# An antibody Fv against 7,8-dihydroneopterin aldolase

The surface of 7,8-dihydroneopterin aldolase covered by this antibody comprised two helical stretches and their adjoining loops, with small nonpolar side chains set among charged ones. The enzyme came from the Bacteroidota/Chlorobiota group.

Target sequence: MGTVALEGIEIFAYHGTSDEEQKIGNKFSIDVTIQTDFLEAARLDRLRDTVNYEVVYKVVVEVMSKPSRLLEHIAYNIIEGLRATYPNVESIEVSVSKFNPPVGGVCARSRITMKG

Starting Fv: VH: EVQLLESGGGLVQPGGSLRLSCAASGFTVRSYTMNWVRQAPGKGLEWVSSISLGDGTTYYADSLKGRFTISRDNSKNTLYLQMNSLRAEDTAVYYCARRKFFPIDIWGQGTLVTVSS VL: QSVLTQPPSASGTPGQRVTISCTGTSSDLGENTAVSWYQQLPGTAPKLLIYGNSRRPSGVPNRFSGSKSGTSASLAISGLRSEDFADYYCGTTDLIKDVMVFGGGTRLEIK

Predicted starting complex, target first:
């Protein structure tokens, strides 16, 4: 059992709880960590026997291309998309961060982390 | 409420051309990889072409390379298939299809293309 | 070229359970791939029935179930009904190349 991770994915996207926020857009960071058995891929040097992080990136981009209100919804959809693609992985952990969130003061980011 | 509606099918002579359209409603085509899938009469499903979400990279079945062109108009929320140099074996119902991550989750009703003299 | 193999036909009687197989190579249907199933009722477009090997979209009855082991996937239909008469297709997607592959289809007859 091992870990495949794709971290620090930065995407400008149009998520937010208000229509104005969704109109303006913001920068987001996504981290994905997948617990899976890739011993066979490691022994045989075969990409098909492990999680392809290029595929993980494409799932993230697909979720981020459609406006959501909540960071939790973004993370939920990423987990669902990855489970639809890699149903046999042990666990998936997703962190979604919004930079400079509109909280009425200076704050570097808000983040949620979801495991599924 | 999410819907795909194909149009532009019909009878065409071998060597001819036809452009299929697929109007999407309830979602934004740019946000999904969109596909054409065809089904010859009495036969199974055959993937034809896709256009990737976002940047619009296009892919084609090997047997069709060079004759068909997939495109989209994001302002009209519409997918297209330009079919040139048509042959009898291209006779099929052509489905517009939305892929959501891995599966096709939404199919259109299909439009029949008949290639015959 | 990638090929997903299904039996061309299957049959059962109302109330029975039937399974439809889908087999491929490790490159098409290996351990880290997922299978989708589509139902095509006579004269209609296909409809998504199962995705992610075993997950059902909203609105699909739980008498439809899917599984995958090795390079073989199965669609199981329990409590067969006359409205289950359809063609059933398995399918996979290469998410890097955005290419899809379908099985040849299985015509399910209800007797």
């Amino acid at each position: 059992m091992g870990t495949v991770a794709l971290e620090g994915i930065e995407i400008f996207a149009y998520h937010g709880t208000s229509d104005e926020e969704q109109k303006i857009g913001n920068k987001f960071s996504i981290d994905v960590t997948i617990q899976t058995d890739f011993l066979e891929a490691a022994r045989l040097d075969r990409l098909r026997d492990t999680v392809n992080y290029e595929v993980v990136y494409k799932v993230v981009v697909e979720v981020m291309s459609k406006p959501s209100r909540l960071l939790e919804h973004i993370a939920y959809n990423i987990i669902e998309g990855l489970r639809a693609t890699y149903p046999n992985v042990e666990s998936i952990e997703v962190s979604v961060s919004k930079f400079n969130p509109p909280v009425g003061g200076v704050c570097a980011r808000s983040r949620i982390t979801m495991k599924g | 409420e999410v819907q795909l509606l194909e149009s532009g099918g019909g009878l065409v002579q071998p060597g001819g051309s036809l452009r299929l359209s697929c109007a999407a409603s309830g979602f934004t085509v740019r946000s999904y990889t969109m596909n054409w899938v065809r089904q010859a009469p009495g036969k199974g499903l055959e993937w034809v072409s896709s256009i990737s979400l976002g940047d619009g990279t296009t892919y084609y079945a090997d047997s069709l390379k060079g004759r068909f062109t997939i495109s989209r108009d994001n302002s009209k929320n519409t997918l297209y298939l330009q079919m040139n140099s048509l042959r009898a074996e291209d006779t099929a119902v052509y489905y517009c299809a939305r892929r959501k991550f891995f599966p096709i989750d939404i199919w259109g009703q299909g439009t029949l293309v008949t290639v015959s003299s | 070229q990638s090929v997903l193999t299904q039996p061309p036909s299957a049959s059962g009687t109302p109330g029975q359970r039937v399974t439809i197989s889908c087999t491929g190579t490790s490159s098409d249907l290996g351990e880290n791939t997922a299978v989708s199933w589509y139902q095509q009722l006579p004269g209609t477009a296909p409809k998504l029935l199962i995705y992610g090997n075993s997950r059902r979209p909203s609105g699909v009855p739980n008498r439809f179930s899917g599984s995958k082991s090795g390079t073989s996937a199965s669609l199981a239909i329990s409590g067969l009904r006359s409205e289950d008469f359809a063609d059933y297709y398995c399918g996979t997607t290469d998410l890097i190349k955005d290419v899809m592959v379908f099985g040849g289809g299985t015509r399910l007859e209800i007797k």

All structures and outcomes here were predictions, and none was checked by experiment. Antibody residues are marked HC (heavy chain) or LC (light chain), and unmarked residues belong to the target. Numbering runs sequentially along each chain. Each round was compared with the parent sequence, the best design up to that point.

## Round 1: HC R99→K

HC R99, in CDR-H3, only grazed E62. Changing it to lysine was expected to make little difference, and the parent sequence stayed. Lysine kept the charge and the marginal contact, while LC L95 lost its contacts with V55 and K58 at no evident cost.

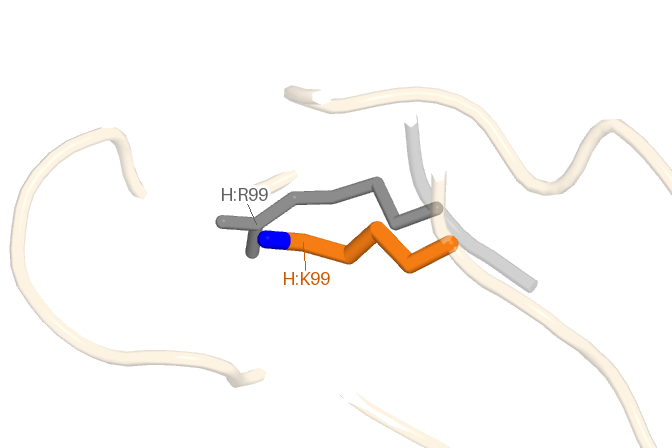
HC R99→K, with the old side chain gray and the new one orange; target residues, blue in other close-ups, were too distant to draw. Throughout, dashed lines are the polar contacts of just the one model drawn; the text follows the consensus of the predictions, so the two can differ.

## Round 2: HC F101→N / LC S27→H / LC A34→V

HC F101 lay against V59, E62, V63 and G81, LC S27 brushed R48, and LC A34 rested on P87. Together the mutations were expected to hurt. HC N101 kept only the backbone hydrogen bond to E62, LC H27 made no lasting contact, and LC V34 left P87. Losing a ring that bridged both helices was the likeliest cause, though it was not tested alone.

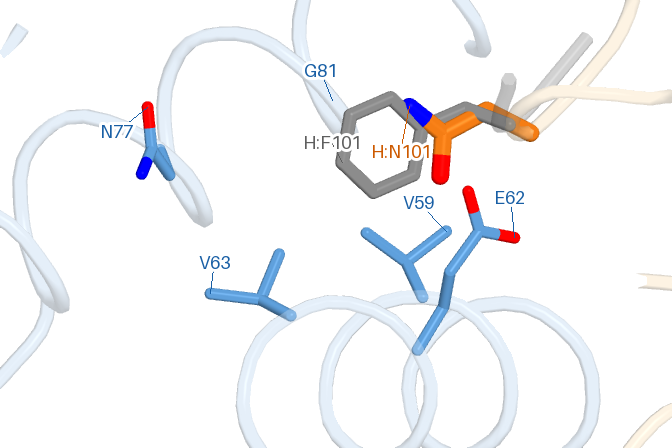
HC F101→N with V59, E62, V63 and G81.

## Round 3: HC Y32→T / LC R55→N / LC I96→L

HC Y32 skimmed E62 and K66, LC R55 formed a salt bridge with E80, and LC I96 touched E54, V55 and K58. This set was expected to hurt and was dropped. LC L96 reproduced the isoleucine's contacts, whereas the other two new residues fell short of the target, which suggested that the cost lay with them.

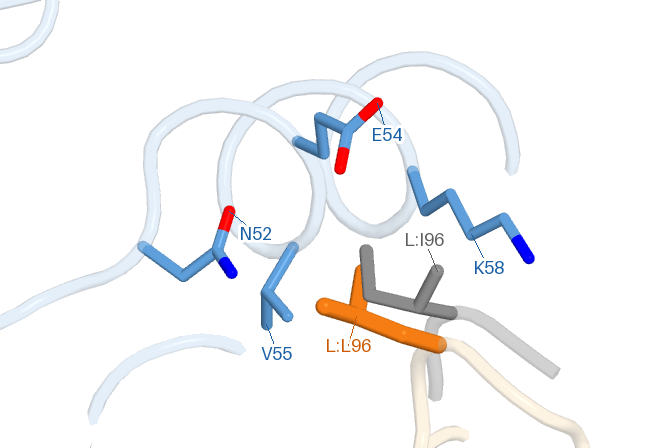
LC I96→L with E54, V55 and K58.

## Round 4: HC F102→S / LC G52→E

HC F102 covered T85, and LC G52 scarcely reached A84 and P87. The pair was expected to hurt. Serine gave up T85. Glutamate met R83 and A84 and hydrogen-bonded to the A84 backbone, but LC A34 lost P87 and LC Y51 lost A84. The new contacts apparently could not repay the lost nonpolar packing.

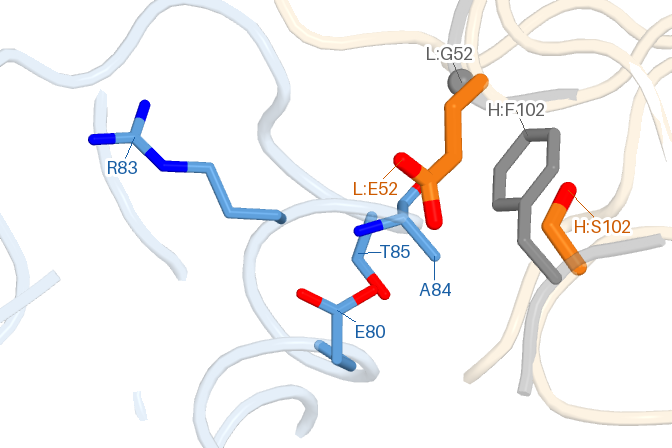
LC G52→E and HC F102→S with R83, A84 and T85.

## Round 5: HC F102→Y

Here HC F102, the ring on T85, acquired a hydroxyl group. The mutation was expected to help, and it entered the parent sequence. Tyrosine still lay on T85, and the only new feature was an approach of LC R55 to the like-charged R83. The contacts did not explain the gain, although a hydroxyl may have suited a partly exposed site.

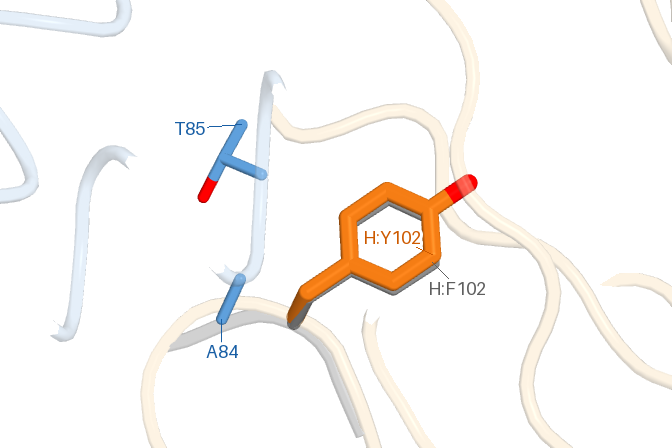
HC F102→Y with A84 and T85.

## Round 6: HC S31→G / LC E31→P / LC N32→L

HC S31 leaned on K66, and LC E31 made a backbone hydrogen bond to N88. LC N32 bonded to the D49 backbone and touched T50 and Y86. Expected to help, all three mutations were carried forward.

HC G31 formed a backbone hydrogen bond to K66, LC P31 kept the bond to N88, and LC L32 settled against D49, T50 and Y86, although the salt bridge to E80 lapsed. Leucine may have improved nonpolar packing and proline may have stiffened CDR-L1, but their shares could not be separated.

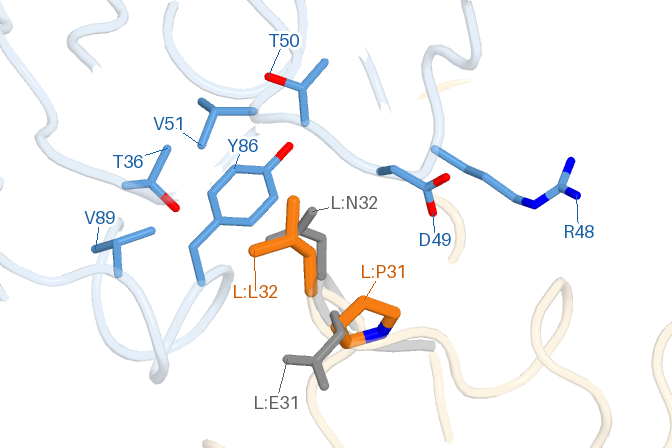
LC N32→L and LC E31→P with D49, T50 and Y86.

## Round 7: HC Y32→S / HC Y102→H / LC N53→R

HC Y32 now lay along K66, HC Y102 covered T85, and LC N53 grazed P87 and N88. The combination was expected to hurt. Arginine gained packing with P87 and a hydrogen bond to N88, and histidine held T85. Serine, however, hardly reached K66, and HC G31 lost its bond there. A looser hold on that lysine may have outweighed the gains.

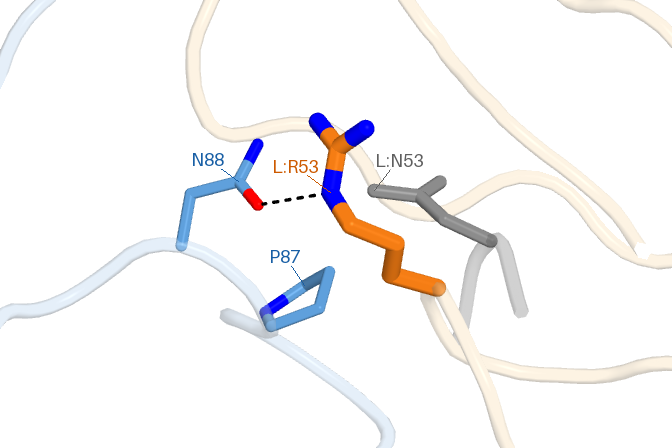
LC N53→R with P87 and N88.

## Round 8: LC S26→Y / LC G52→P

Both original residues made only glancing contact, LC S26 with R48 and LC G52 with A84 and P87. Replacing them was expected to hurt badly. The new tyrosine engaged R48 and D49, and proline pressed on A84 and P87, but HC Y102 came off T85. Proline cannot adopt many backbone angles open to glycine, so it may have distorted CDR-L2 and shifted the fit.

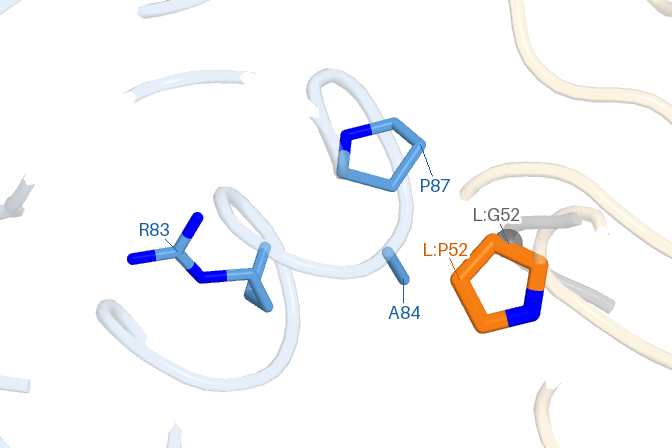
LC G52→P with R83, A84 and P87.

## Round 9: HC F101→Y / LC L95→Y

HC F101 occupied the patch around V59, V63 and G81, while LC L95 spanned V55 and T85 and made a backbone hydrogen bond to K58. The two tyrosines were expected to hurt. HC Y101 preserved the old contacts, and LC Y95 gained V59 and a hydrogen bond to E62 but abandoned T85. Either that loss or the burial of a hydroxyl at HC position 101 could have been responsible.

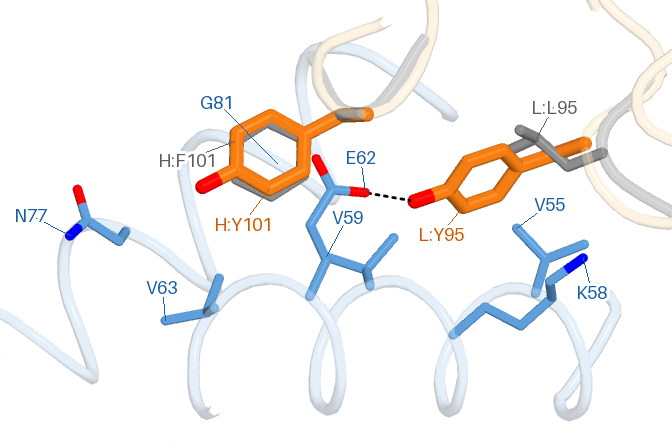
HC F101→Y and LC L95→Y with V55, K58, V59, E62 and V63.

## Round 10: HC Y32→I / HC L53→N / LC G52→R

HC Y32 rested on K66 and HC L53 on E62, with LC G52 just reaching A84 and P87. These mutations were expected to hurt severely. No reliable bound arrangement emerged, so contacts could offer no explanation. Crowding by arginine in a glycine's place was one possibility.

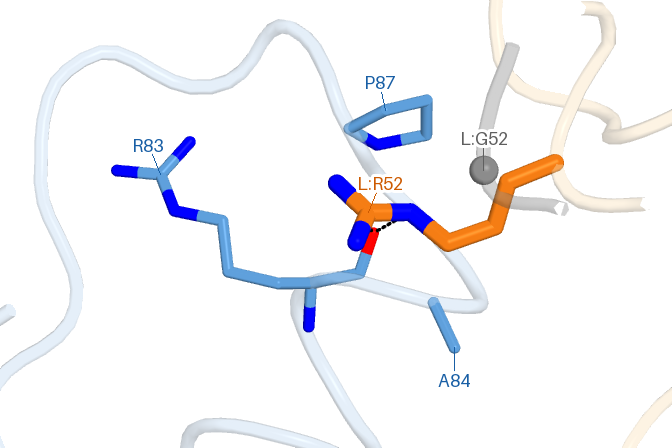
LC G52→R with R83, A84 and P87.

## Round 11: LC L95→E

Glutamate replaced the leucine between V55 and T85. On its own, this was expected to hurt greatly. LC E95 still touched V55 but lost T85 and the backbone bond to K58, and a salt bridge from LC D98 to K58 did not compensate. A carboxylate is costly to strip of water, which probably made it a poor match for this largely nonpolar site.

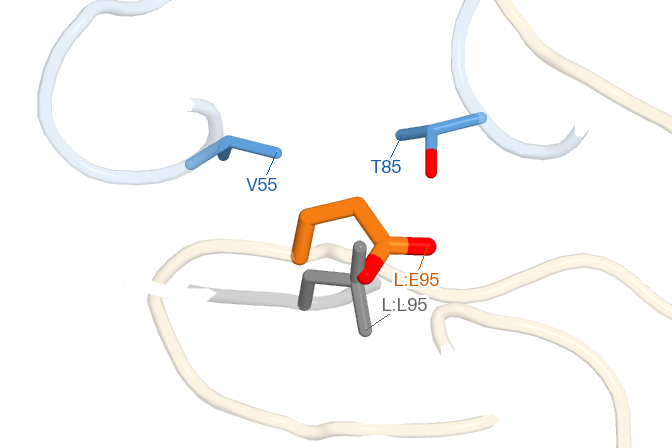
LC L95→E with V55 and T85.

## Round 12: LC L32→E / LC G52→N / LC N53→S

LC L32 nestled against D49, T50 and Y86, while LC G52 and LC N53 lay at the fringe near P87. The set was expected to hurt badly, and the antibody could no longer be placed with confidence. Repulsion between glutamate and D49, or crowding at LC position 52, was plausible but remained conjecture.

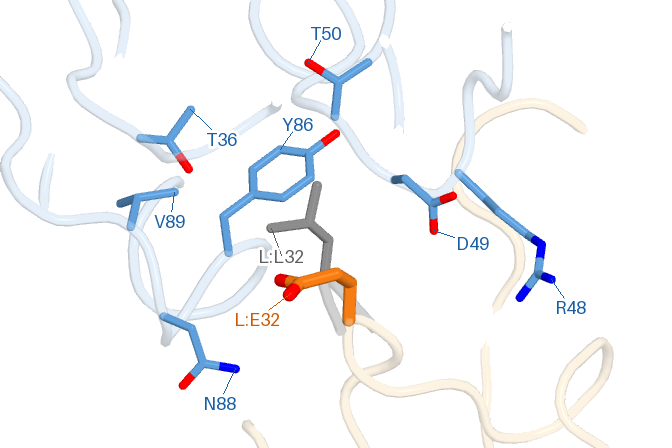
LC L32→E with D49, T50 and Y86.

## Round 13: HC F101→L / LC S27→A / LC A34→S

HC F101 bridged the helices from V59 and V63 to G81, LC S27 grazed R48, and LC A34 touched P87. The mutations were expected to hurt by a wide margin. Leucine failed to reach V63, LC A27 changed little, and LC S34 traded P87 for T85 and a hydrogen bond to the A84 backbone. LC L95 also lost T85. An underfilled patch and this rearrangement may both have contributed.

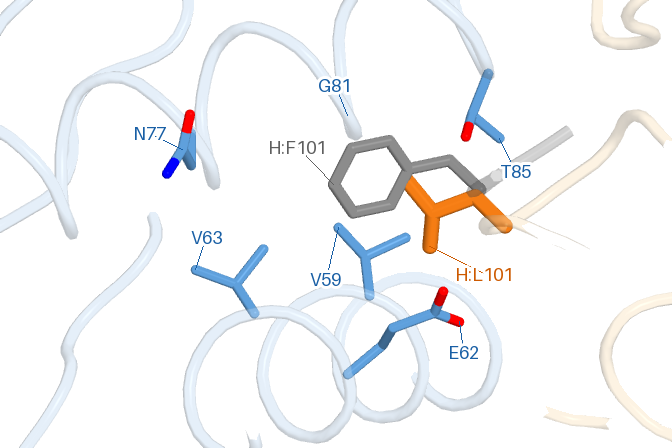
HC F101→L with V59, E62, V63 and G81.

## Round 14: LC I96→T

LC I96 lay against E54 and V55. Threonine there was expected neither to help nor to hurt, and it was not retained. It merely brushed N52, V55 and K58, while LC R55 regained E80. The isoleucine's packing seemed dispensable, or was offset by the restored salt bridge.

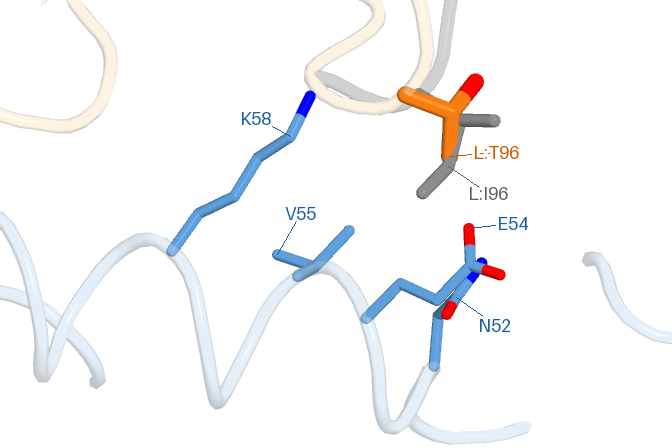
LC I96→T with N52, E54, V55 and K58.

## Round 15: HC G31→Y / HC Y32→W / LC L95→I

HC G31 and HC Y32 held K66, and LC L95 contacted V55, T85 and K58. The trio was expected to hurt. The larger rings kept K66, and HC Y31 added P67, but LC I95 retained only V55. Isoleucine branches closer to the backbone than leucine, and that shape may have denied it T85.

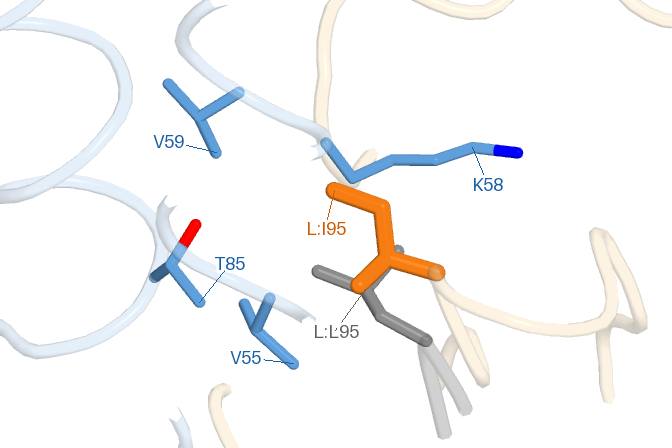
LC L95→I with V55, K58, V59 and T85.

## Round 16: LC L95→T

The leucine spanning V55 and T85 was shortened to threonine. This mutation was expected to hurt. Like glutamate and isoleucine, threonine kept V55 but lost T85 and the bond to K58. Because it was uncharged and tested alone, it suggested that the site called for leucine's reach and nonpolar bulk as well as neutrality.

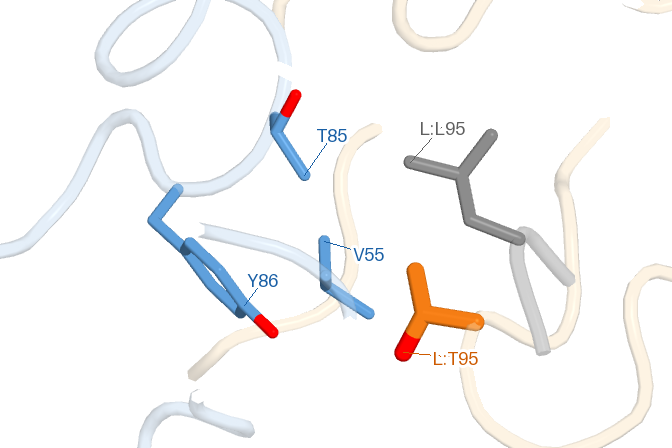
LC L95→T with V55, T85 and Y86.

## Round 17: LC G52→A / LC M100→S

LC G52 hovered near A84 and P87, and LC M100 had no persistent target contact. The pair was expected to help and joined the parent sequence. Alanine fitted against A84 and P87, LC S100 stayed clear of the target, and LC R55 exchanged its packing with R83 for the E80 salt bridge. A methyl group plausibly filled a small gap, though an indirect effect of the serine could not be excluded.

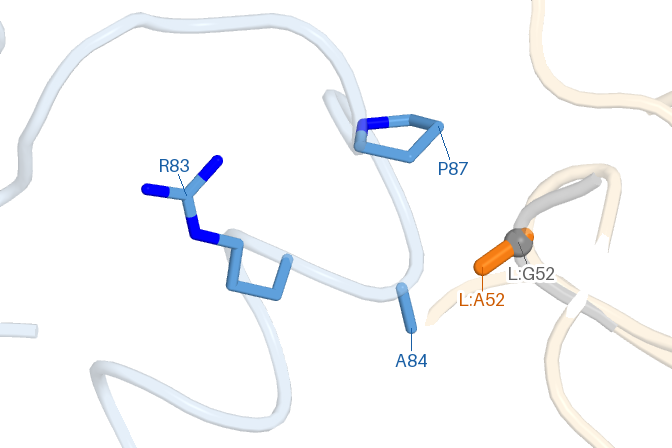
LC G52→A with R83, A84 and P87.

## The resulting design

The best design came from round 17 and carried HC S31→G / HC F102→Y / LC E31→P / LC N32→L / LC G52→A / LC M100→S. Its interface was modelled with confidence and was predicted to be far better than the starting one.

Final Fv: VH: EVQLLESGGGLVQPGGSLRLSCAASGFTVRGYTMNWVRQAPGKGLEWVSSISLGDGTTYYADSLKGRFTISRDNSKNTLYLQMNSLRAEDTAVYYCARRKFYPIDIWGQGTLVTVSS VL: QSVLTQPPSASGTPGQRVTISCTGTSSDLGPLTAVSWYQQLPGTAPKLLIYANSRRPSGVPNRFSGSKSGTSASLAISGLRSEDFADYYCGTTDLIKDVSVFGGGTRLEIK

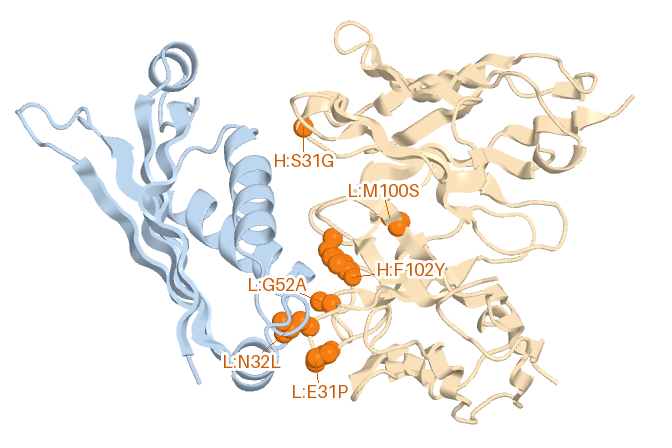
The final complex, with the target pale blue, the antibody pale orange and the side chains that differed from the start as orange spheres.

## What this target wants from a binder

The predictions favored nonpolar side chains that bridged the two helices. The clearest case was leucine at LC 95, between V55 and T85: every replacement lost T85 and fared worse, the charged one most of all. Phenylalanine appeared best at HC 101, against V59, E62, V63 and G81, although it was never mutated alone. At HC 102, also on T85, tyrosine was preferred to phenylalanine.

Around this core, the evidence came from combined mutations. The favored design placed leucine at LC 32 against D49, T50 and Y86, with proline before it, and glycine and tyrosine at HC 31 and 32 beside K66. Near A84 and P87 it used alanines at LC 34 and 52, and every design with anything larger at LC 52 did worse. LC 96 tolerated a smaller, more polar residue.

The predictions argued against shrinking or charging the core residues, crowding A84 and P87, and giving up packing on T85 in return for new hydrogen bonds or salt bridges, which repeatedly appeared in designs expected to bind less well.